Mutating a minibinder against an AsnC family transcriptional regulator

The target was an AsnC family transcriptional regulator from Pseudomonadota.

Target sequence: MKLDRIDIKILYELQKNGRITNVELAERVNLSPSPCLMRVKKLHAEGYIVRYSAQIDIAKLGRTLTVFTEITLKNHRQIDFSRFLAAIDKVDAAVECHRVSARYDYLTKFVAAGIGEYQEIMERLSDMDIGIDKYFSFVVLKSPIVKAHMPLPSLFPM

Starting binder sequence: MSLRERYERLMERIRRQSGLSEEEKEILLEWVENFAKNGSKKSFNISPEEFFEQIERVLKKASQ

In silico complex, binder last:
């Protein structure tokens, strides 16, 4: 990795606040503004920073439902996985899909407007010829801790 | 007791559960109502008895 500890801290701070000023960013990573700006430009130029995005307080918009769903496929050939994943990718409500080391094959996170929409999605997926054998749903009652930023300094200690 | 009566009693127990927030109660009530209407469909993939056990477990933990 070409990056050093300061670069990792810059990326970490930008994850938390992409609108942070260069002066404030420099203070947080113990640099003067000029070298901080140069590092940020390099991180952009080398593709470490892909885009900036807003984080939305969805609760202010209305209620949503989060469901984690264990999905088991009938068959486990590469074409079976590809067919399933292609179908899930088209479902906007399916915001995460993970192949897991468990008794089931995938753990999928759905975010839907309510239980009715989630049920319609699962009915549609079950009616498709994509090889779902069974699934089990965990309806989220509360999400007391949700972090949008990755713990970069601990993941990539330099 | 009919399944419908069992669902109705379950919903009333959810409404009375002081260990659940109003938001949590609303989610559980919607889930029970949906299962009552649609629970025999293949897409749910669990029996009414398994569903009752799942909700009962939530209620039991909320009372602790």
């Amino acid at each position: 990795m070409k990056l050093d500890r300061i670069d990792i801290k810059i990326l970490y701070e930008l994850q938390k606040n992409g609108r942070i000023t260069n002066v404030e960013l420099a203070e947080r990573v113990n640099l003067s503004p000029s070298p901080c700006l140069m590092r940020v430009k390099k991180l952009h130029a080398e593709g470490y920073i892909v885009r900036y995005s807003a984080q939305i307080d969805i609760a202010k918009l209305g209620r949503t439902l989060t469901v984690f769903t264990e999905i088991t496929l009938k068959n486990h050939r590469q074409i079976d996985f590809s067919r399933f994943l292609a179908a899930i990718d088209k479902v906007d409500a399916a915001v995460e899909c993970h192949r897991v080391s468990a008794r089931y094959d995938y753990l999928t996170k759905f975010v839907a407007a309510g239980i009715g929409e989630y049920q319609e999605i699962m009915e549609r997926l079950s009616d498709m010829d994509i090889g779902i054998d069974k699934y089990f749903s965990f309806v989220v009652l509360k999400s007391p801790i949700v972090k949008a930023h990755m713990p970069l300094p601990s993941l990539f200690p330099m | 007791m009919s399944l419908r009566e069992r669902y109705e009693r379950l919903m009333e127990r959810i409404r009375r559960q002081s260990g659940l927030s109003e938001e949590e109660k609303e989610i559980l009530l919607e889930w029970v109502e949906n299962f009552a209407k649609n629970g025999s469909k293949k897409s749910f993939n669990i029996s009414p008895e398994e569903f009752f056990e799942q909700i009962e477990r939530v209620l039991k933990k909320a009372s602790q």

Nothing here was measured; every structure and outcome is a computed prediction.

The first variant was E24W+I27L+W31F, and its predicted binding was, in a word, worse than that of the start. All three mutations lay in the binder's second helix, but neither design docked convincingly, so contacts could not explain the drop.

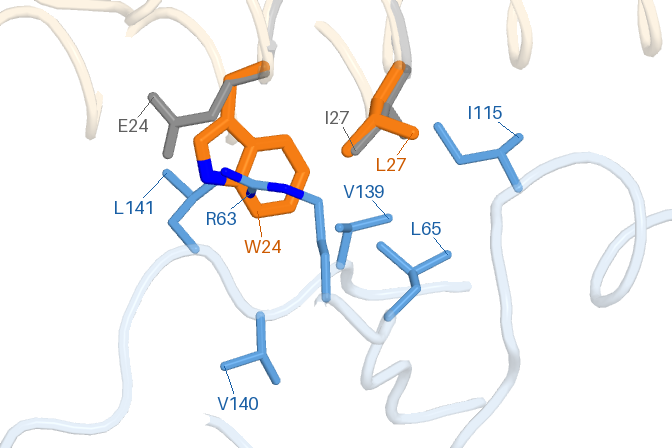
E24W and I27L near target Val139 and Leu141, with the old binder laid onto the new pose, old side chains in gray, new ones in orange and target residues in blue. These views use one predicted model apiece and draw its polar contacts as dashes; the text counts only contacts that most of the models share.

With E26R, predicted affinity stayed about where it was. Reversing this charge on helix 2 left the binding mode undefined, and the starting design remained the current lead.

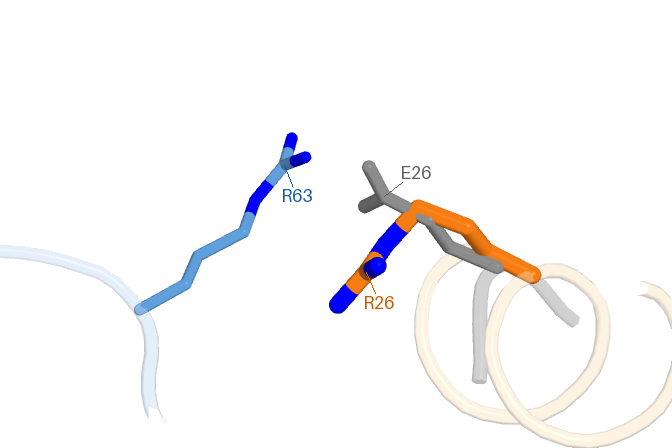
E26R beside target Arg63.

I27W+W31V+S43H was predicted to underperform the current lead. It moved the large indole one turn along helix 2 and put a histidine in the following loop, again without a reliable placement to interpret.

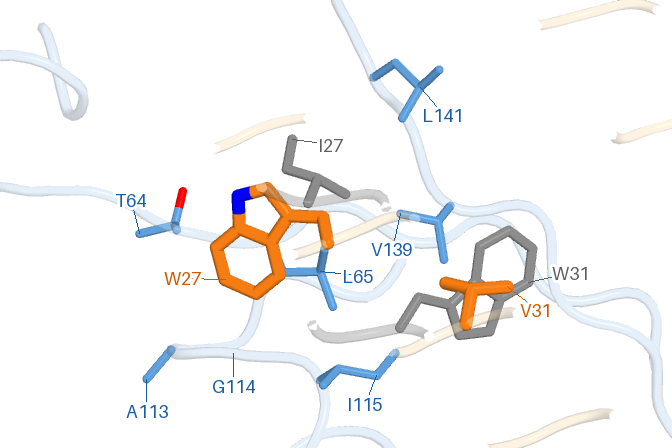
I27W and W31V near target Ile115, Val139 and Leu141.

The computed affinity of L28I+E30L+N34H trailed that of the current lead. These helix 2 mutations included trading a carboxylate for a hydrophobic side chain, but the docking was still too uncertain to suggest a cause.

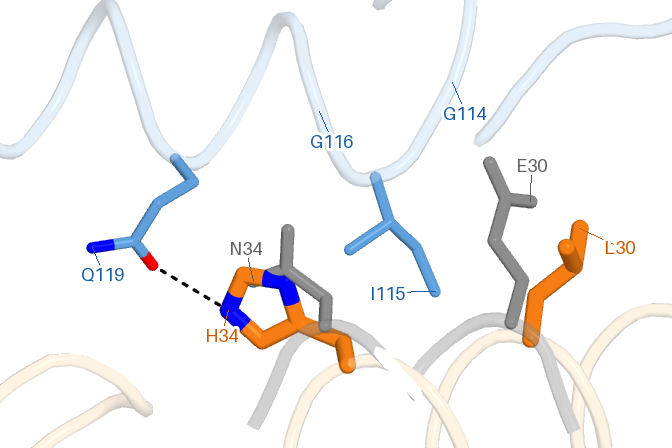
N34H and E30L near target Ile115 and Gln119.

The binder with I46Q was predicted to outbind the current lead by a wide margin, and replaced it. A well-defined complex appeared, with Gln46, in the loop between helices 2 and 3, resting against Phe136 on a target strand. Glutamine can lie along an aromatic ring while offering a polar tip, which may have suited this strand better than branched isoleucine did.

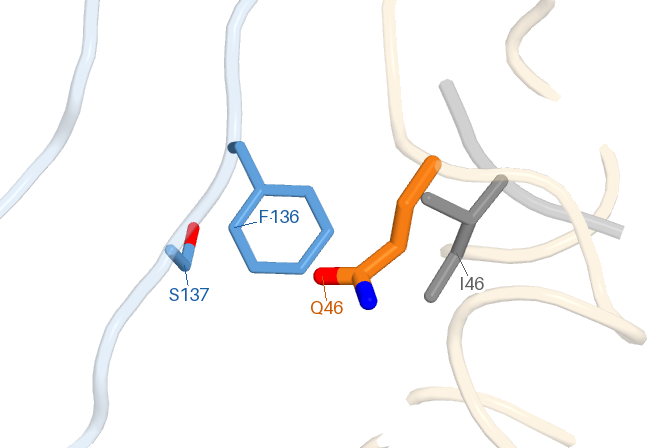
I46Q beside target Phe136 and Ser137.

The W31L+N45W+Q46A variant's affinity was expected to sink below that of the current lead. Binder Leu31 still touched target Ile115 and Val139, as Trp31 had, but Trp45 lost the hydrogen bond from Asn45 to target Tyr135, despite touching that residue and Ser137. Ala46 no longer reached target Phe136, and Gln54 in binder helix 3 let go of both that ring and the Ser137 backbone. A looser hold on the strand was the likely cost.

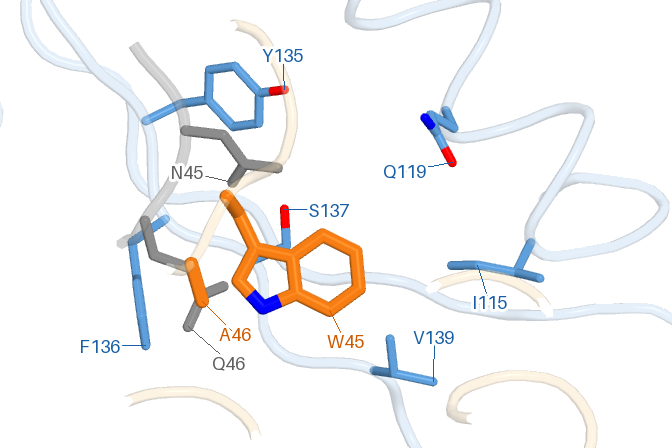
N45W and Q46A near target Tyr135, Phe136 and Ser137.

For L28V+N34Y+Q54Y, the short verdict on predicted binding was far worse. In the current lead, binder Leu28 met target Leu141, Asn34 met target Ile115, and Gln54 held the strand. With the first shortened and bulky rings at the other two, the defined pose vanished, though no single mutation could be blamed.

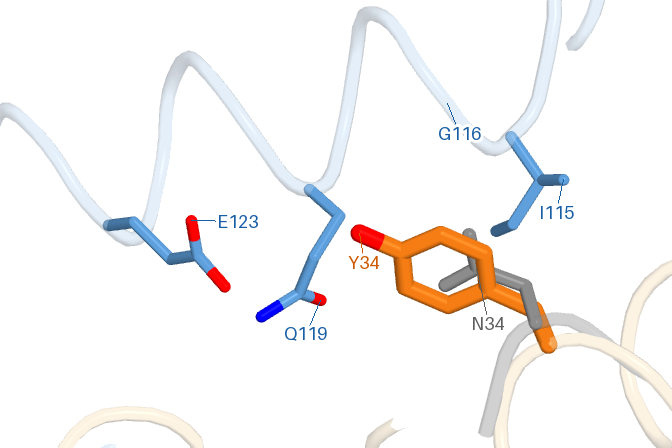
N34Y near target Ile115, Gln119 and Glu123.

With W31H, modelled affinity fell steeply. Binder Trp31 had lain against target Ile115 and Val139, and with histidine the binder no longer docked reliably. The smaller, more polar ring presumably covered this hydrophobic patch poorly.

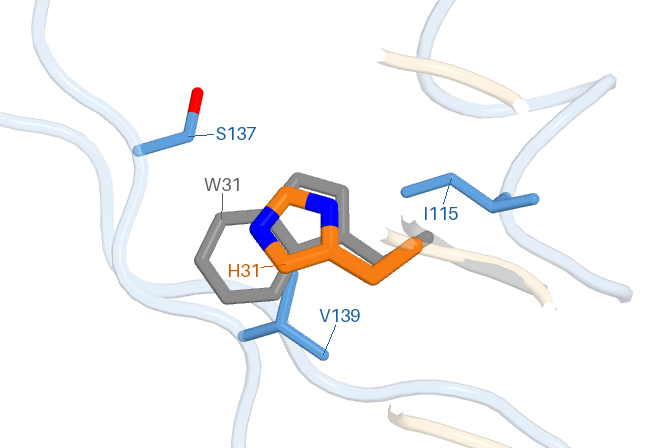
W31H near target Ile115, Ser137 and Val139.

I27F, assessed next, fell far short of the current lead in predicted binding. Binder Ile27 had leaned on target Leu141, and the mutant had no settled position. Phenylalanine is also hydrophobic, so size or shape was probably the trouble.

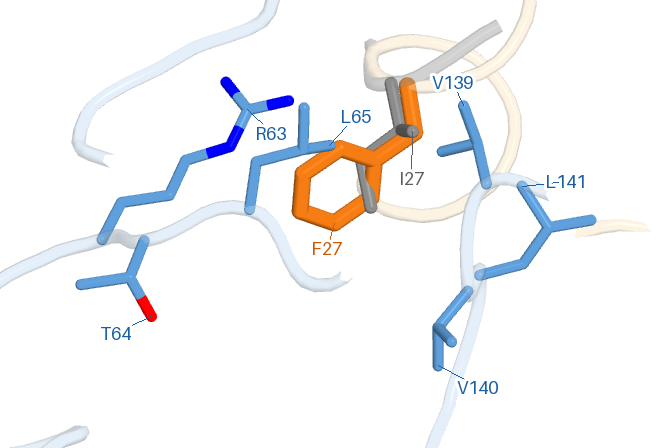
I27F near target Leu65, Val139 and Leu141.

The affinity predicted for E24Y+N45E+V58A lagged far behind that of the current lead. Binder Glu24 had contacted target Leu141, which Val58 in helix 3 only grazed, and Asn45 had hydrogen-bonded to target Tyr135. The variant gave no trustworthy complex, leaving the three effects inseparable.

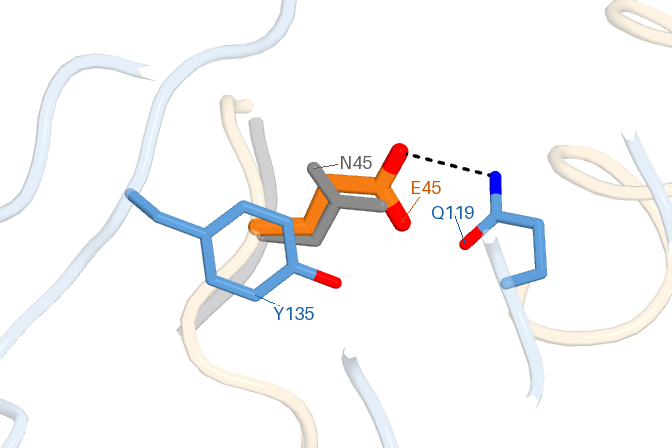
N45E near target Gln119 and Tyr135.

The binder with N34S+F44K+N45Q was predicted to bind far more tightly than the current lead, and all three mutations were carried forward. In the binder loop, Phe44 had rested on target Ser126 and Tyr135. Lys44 kept the backbone pairing with Tyr135, lay along target Ile132, Asp133 and Tyr135, and hydrogen-bonded to the backbones of Ser126 and Ile132. An amine can satisfy carbonyls that a phenyl ring cannot, which plausibly outweighed repulsion from nearby target Lys74, although F44K was never tested alone.

Binder Ser34 kept the contact with target Ile115, while Gln45 stayed on Tyr135 without the old hydrogen bond. Elsewhere, binder Trp31 gained target Ser137, and Glu30 eased away from Ile115.

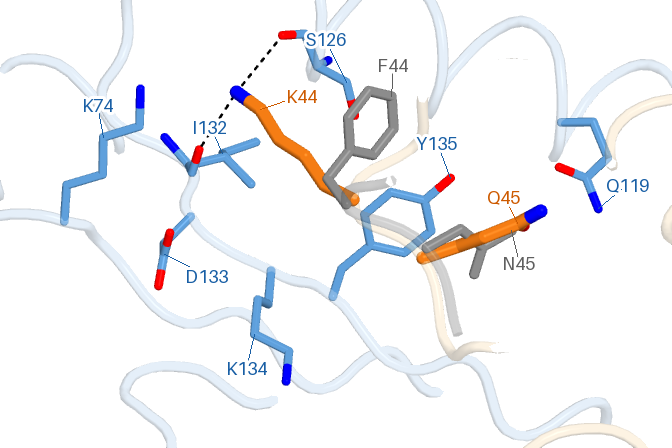
F44K and N45Q near target Lys74, Ser126, Ile132 and Tyr135.

The S34I+K41R+Q54V variant's affinity was expected to drop far below that of the current lead. Binder Ile34 reached target Gln119 as well as Ile115, binder Glu30 and Lys44 also gained packing, and position 41 made no lasting contact either way. Val54 still touched target Phe136 but could not replace glutamine's hydrogen bond to the Ser137 backbone. That loss, or crowding at position 34, may have outweighed the added packing.

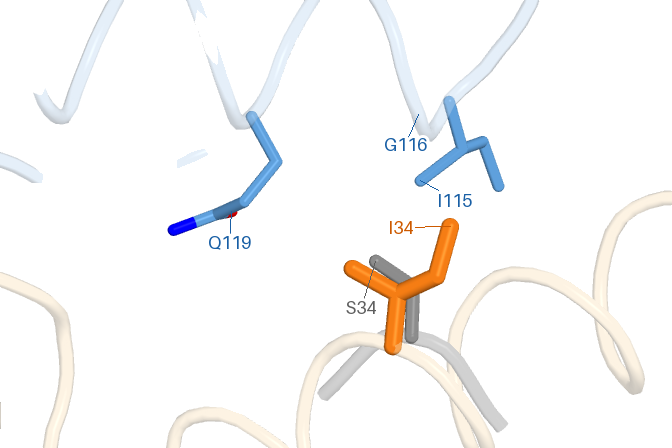
S34I near target Ile115, Gly116 and Gln119.

In a word, the predicted effect of E26R+W31F+E50Q was neutral, and the current lead stayed. Binder Arg26 exchanged a salt bridge with target Arg63 for packing against it, despite their like charges. Phe31 retained tryptophan's partners, suggesting that another nonpolar aromatic could serve there. Binder Gln50 stayed on target Phe136, and Ile27 picked up target Val139.

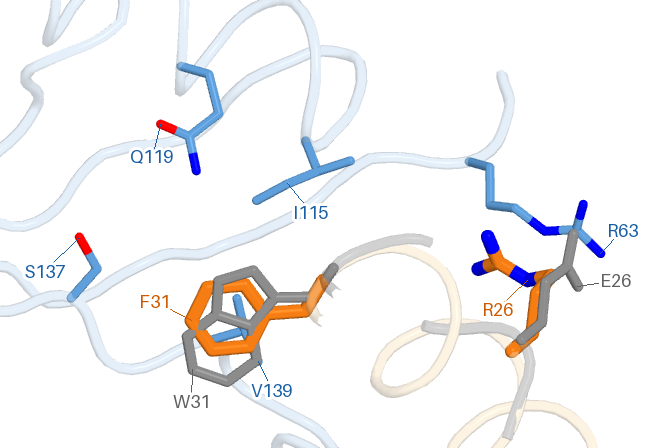
W31F and E26R near target Arg63, Ile115 and Val139.

With E30L+S34D+K44Y, predicted affinity fell sharply. Binder positions 30 and 34 met target Ile115 much as before, but Tyr44 lay against target Gln119, abandoning the whole lysine network. Binder Gln46 lost its backbone pairing with target Tyr135 and its contact with Phe136, and Trp31 lost target Ser137. New contacts from binder Ser43 to target Glu123 and Tyr135, and from Gln45 to target Lys134, suggested that the loop had slipped into a less favorable register.

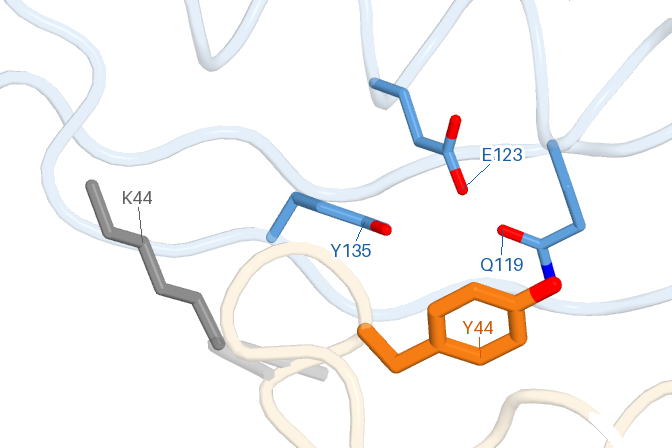
K44Y near target Gln119, Glu123 and Tyr135, with the old binder laid onto the new pose.

R16A+E26R+K42N was predicted to outperform the current lead, and took its place. Position 16 in helix 1 had no stable contact before or after, and Arg26 again traded the salt bridge for packing on target Arg63. Binder Lys42 had lacked a steady partner, whereas Asn42 hydrogen-bonded to target Ser126 and Tyr135 and nestled against the tyrosine. This short amide in the loop seemed the likeliest source of the gain, though no variant isolated it.

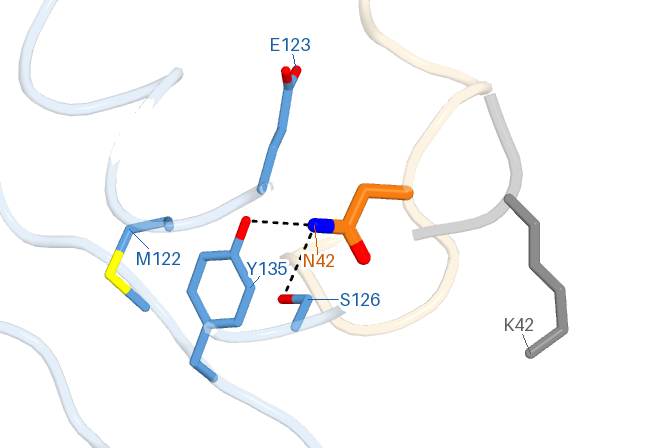
K42N near target Ser126 and Tyr135.

The computed affinity of L28K trailed that of the current lead. Binder Lys28 still touched target Leu141, and Glu24 gained target Lys142, so the contacts alone did not explain the decline. Placing a charge beside a hydrophobic residue may have carried a desolvation cost.

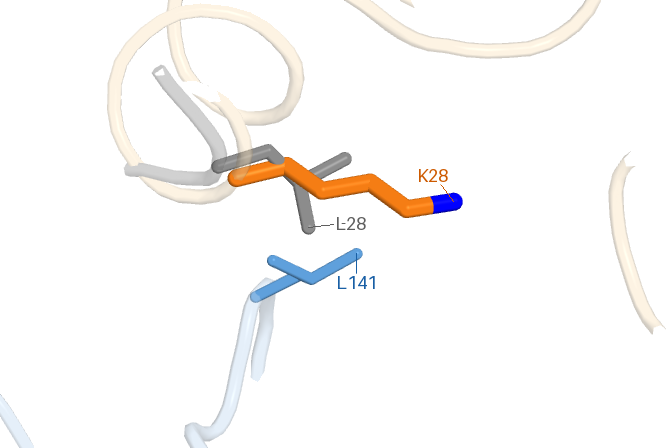
L28K beside target Leu141.

The best design overall was therefore R16A+E26R+N34S+K42N+F44K+N45Q+I46Q, with a confidently modelled interface and far better predicted binding than the start.

Final binder sequence: MSLRERYERLMERIRAQSGLSEEEKRILLEWVESFAKNGSKNSKQQSPEEFFEQIERVLKKASQ

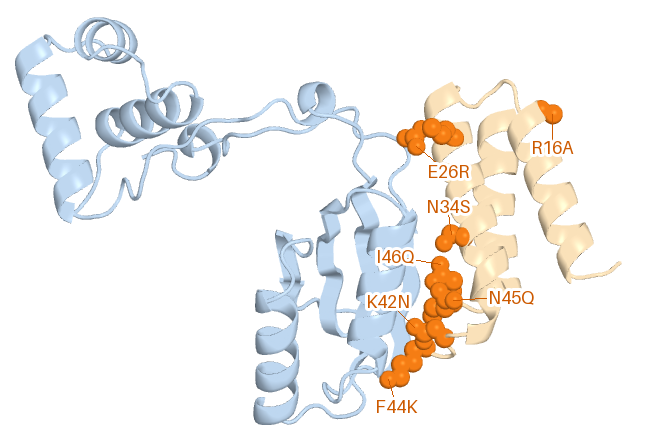
The final complex, with the target in pale blue, the binder in pale orange and side chains that differ from the start as orange spheres.

The predictions favored a binder that met the target strand from Lys134 to Ser137 with polar side chains able both to pack and to hydrogen-bond. Glutamine at binder position 46 had the clearest support, as the only single mutation predicted to help. Lys44, reaching the target backbone at Ser126 and Ile132, and Asn42, bridging target Ser126 and Tyr135, each arrived within a favorable combination. Binder Gln45 lay on target Tyr135, while Glu50 and Gln54 in helix 3 both touched Phe136, adding respectively a salt bridge to Lys134 and a hydrogen bond to the Ser137 backbone.

Along helix 2, the predictions favored hydrophobic fit: a large aromatic at position 31 over target Ile115 and Val139, and aliphatic Ile27 and Leu28 against target Leu141, with a small serine accommodated at 34. They argued against histidine at 31, phenylalanine at 27 and lysine at 28. Less directly, since these came in combinations, they also argued against bulky residues at 34, tyrosine at 44, and giving up the glutamine at 46 or 54.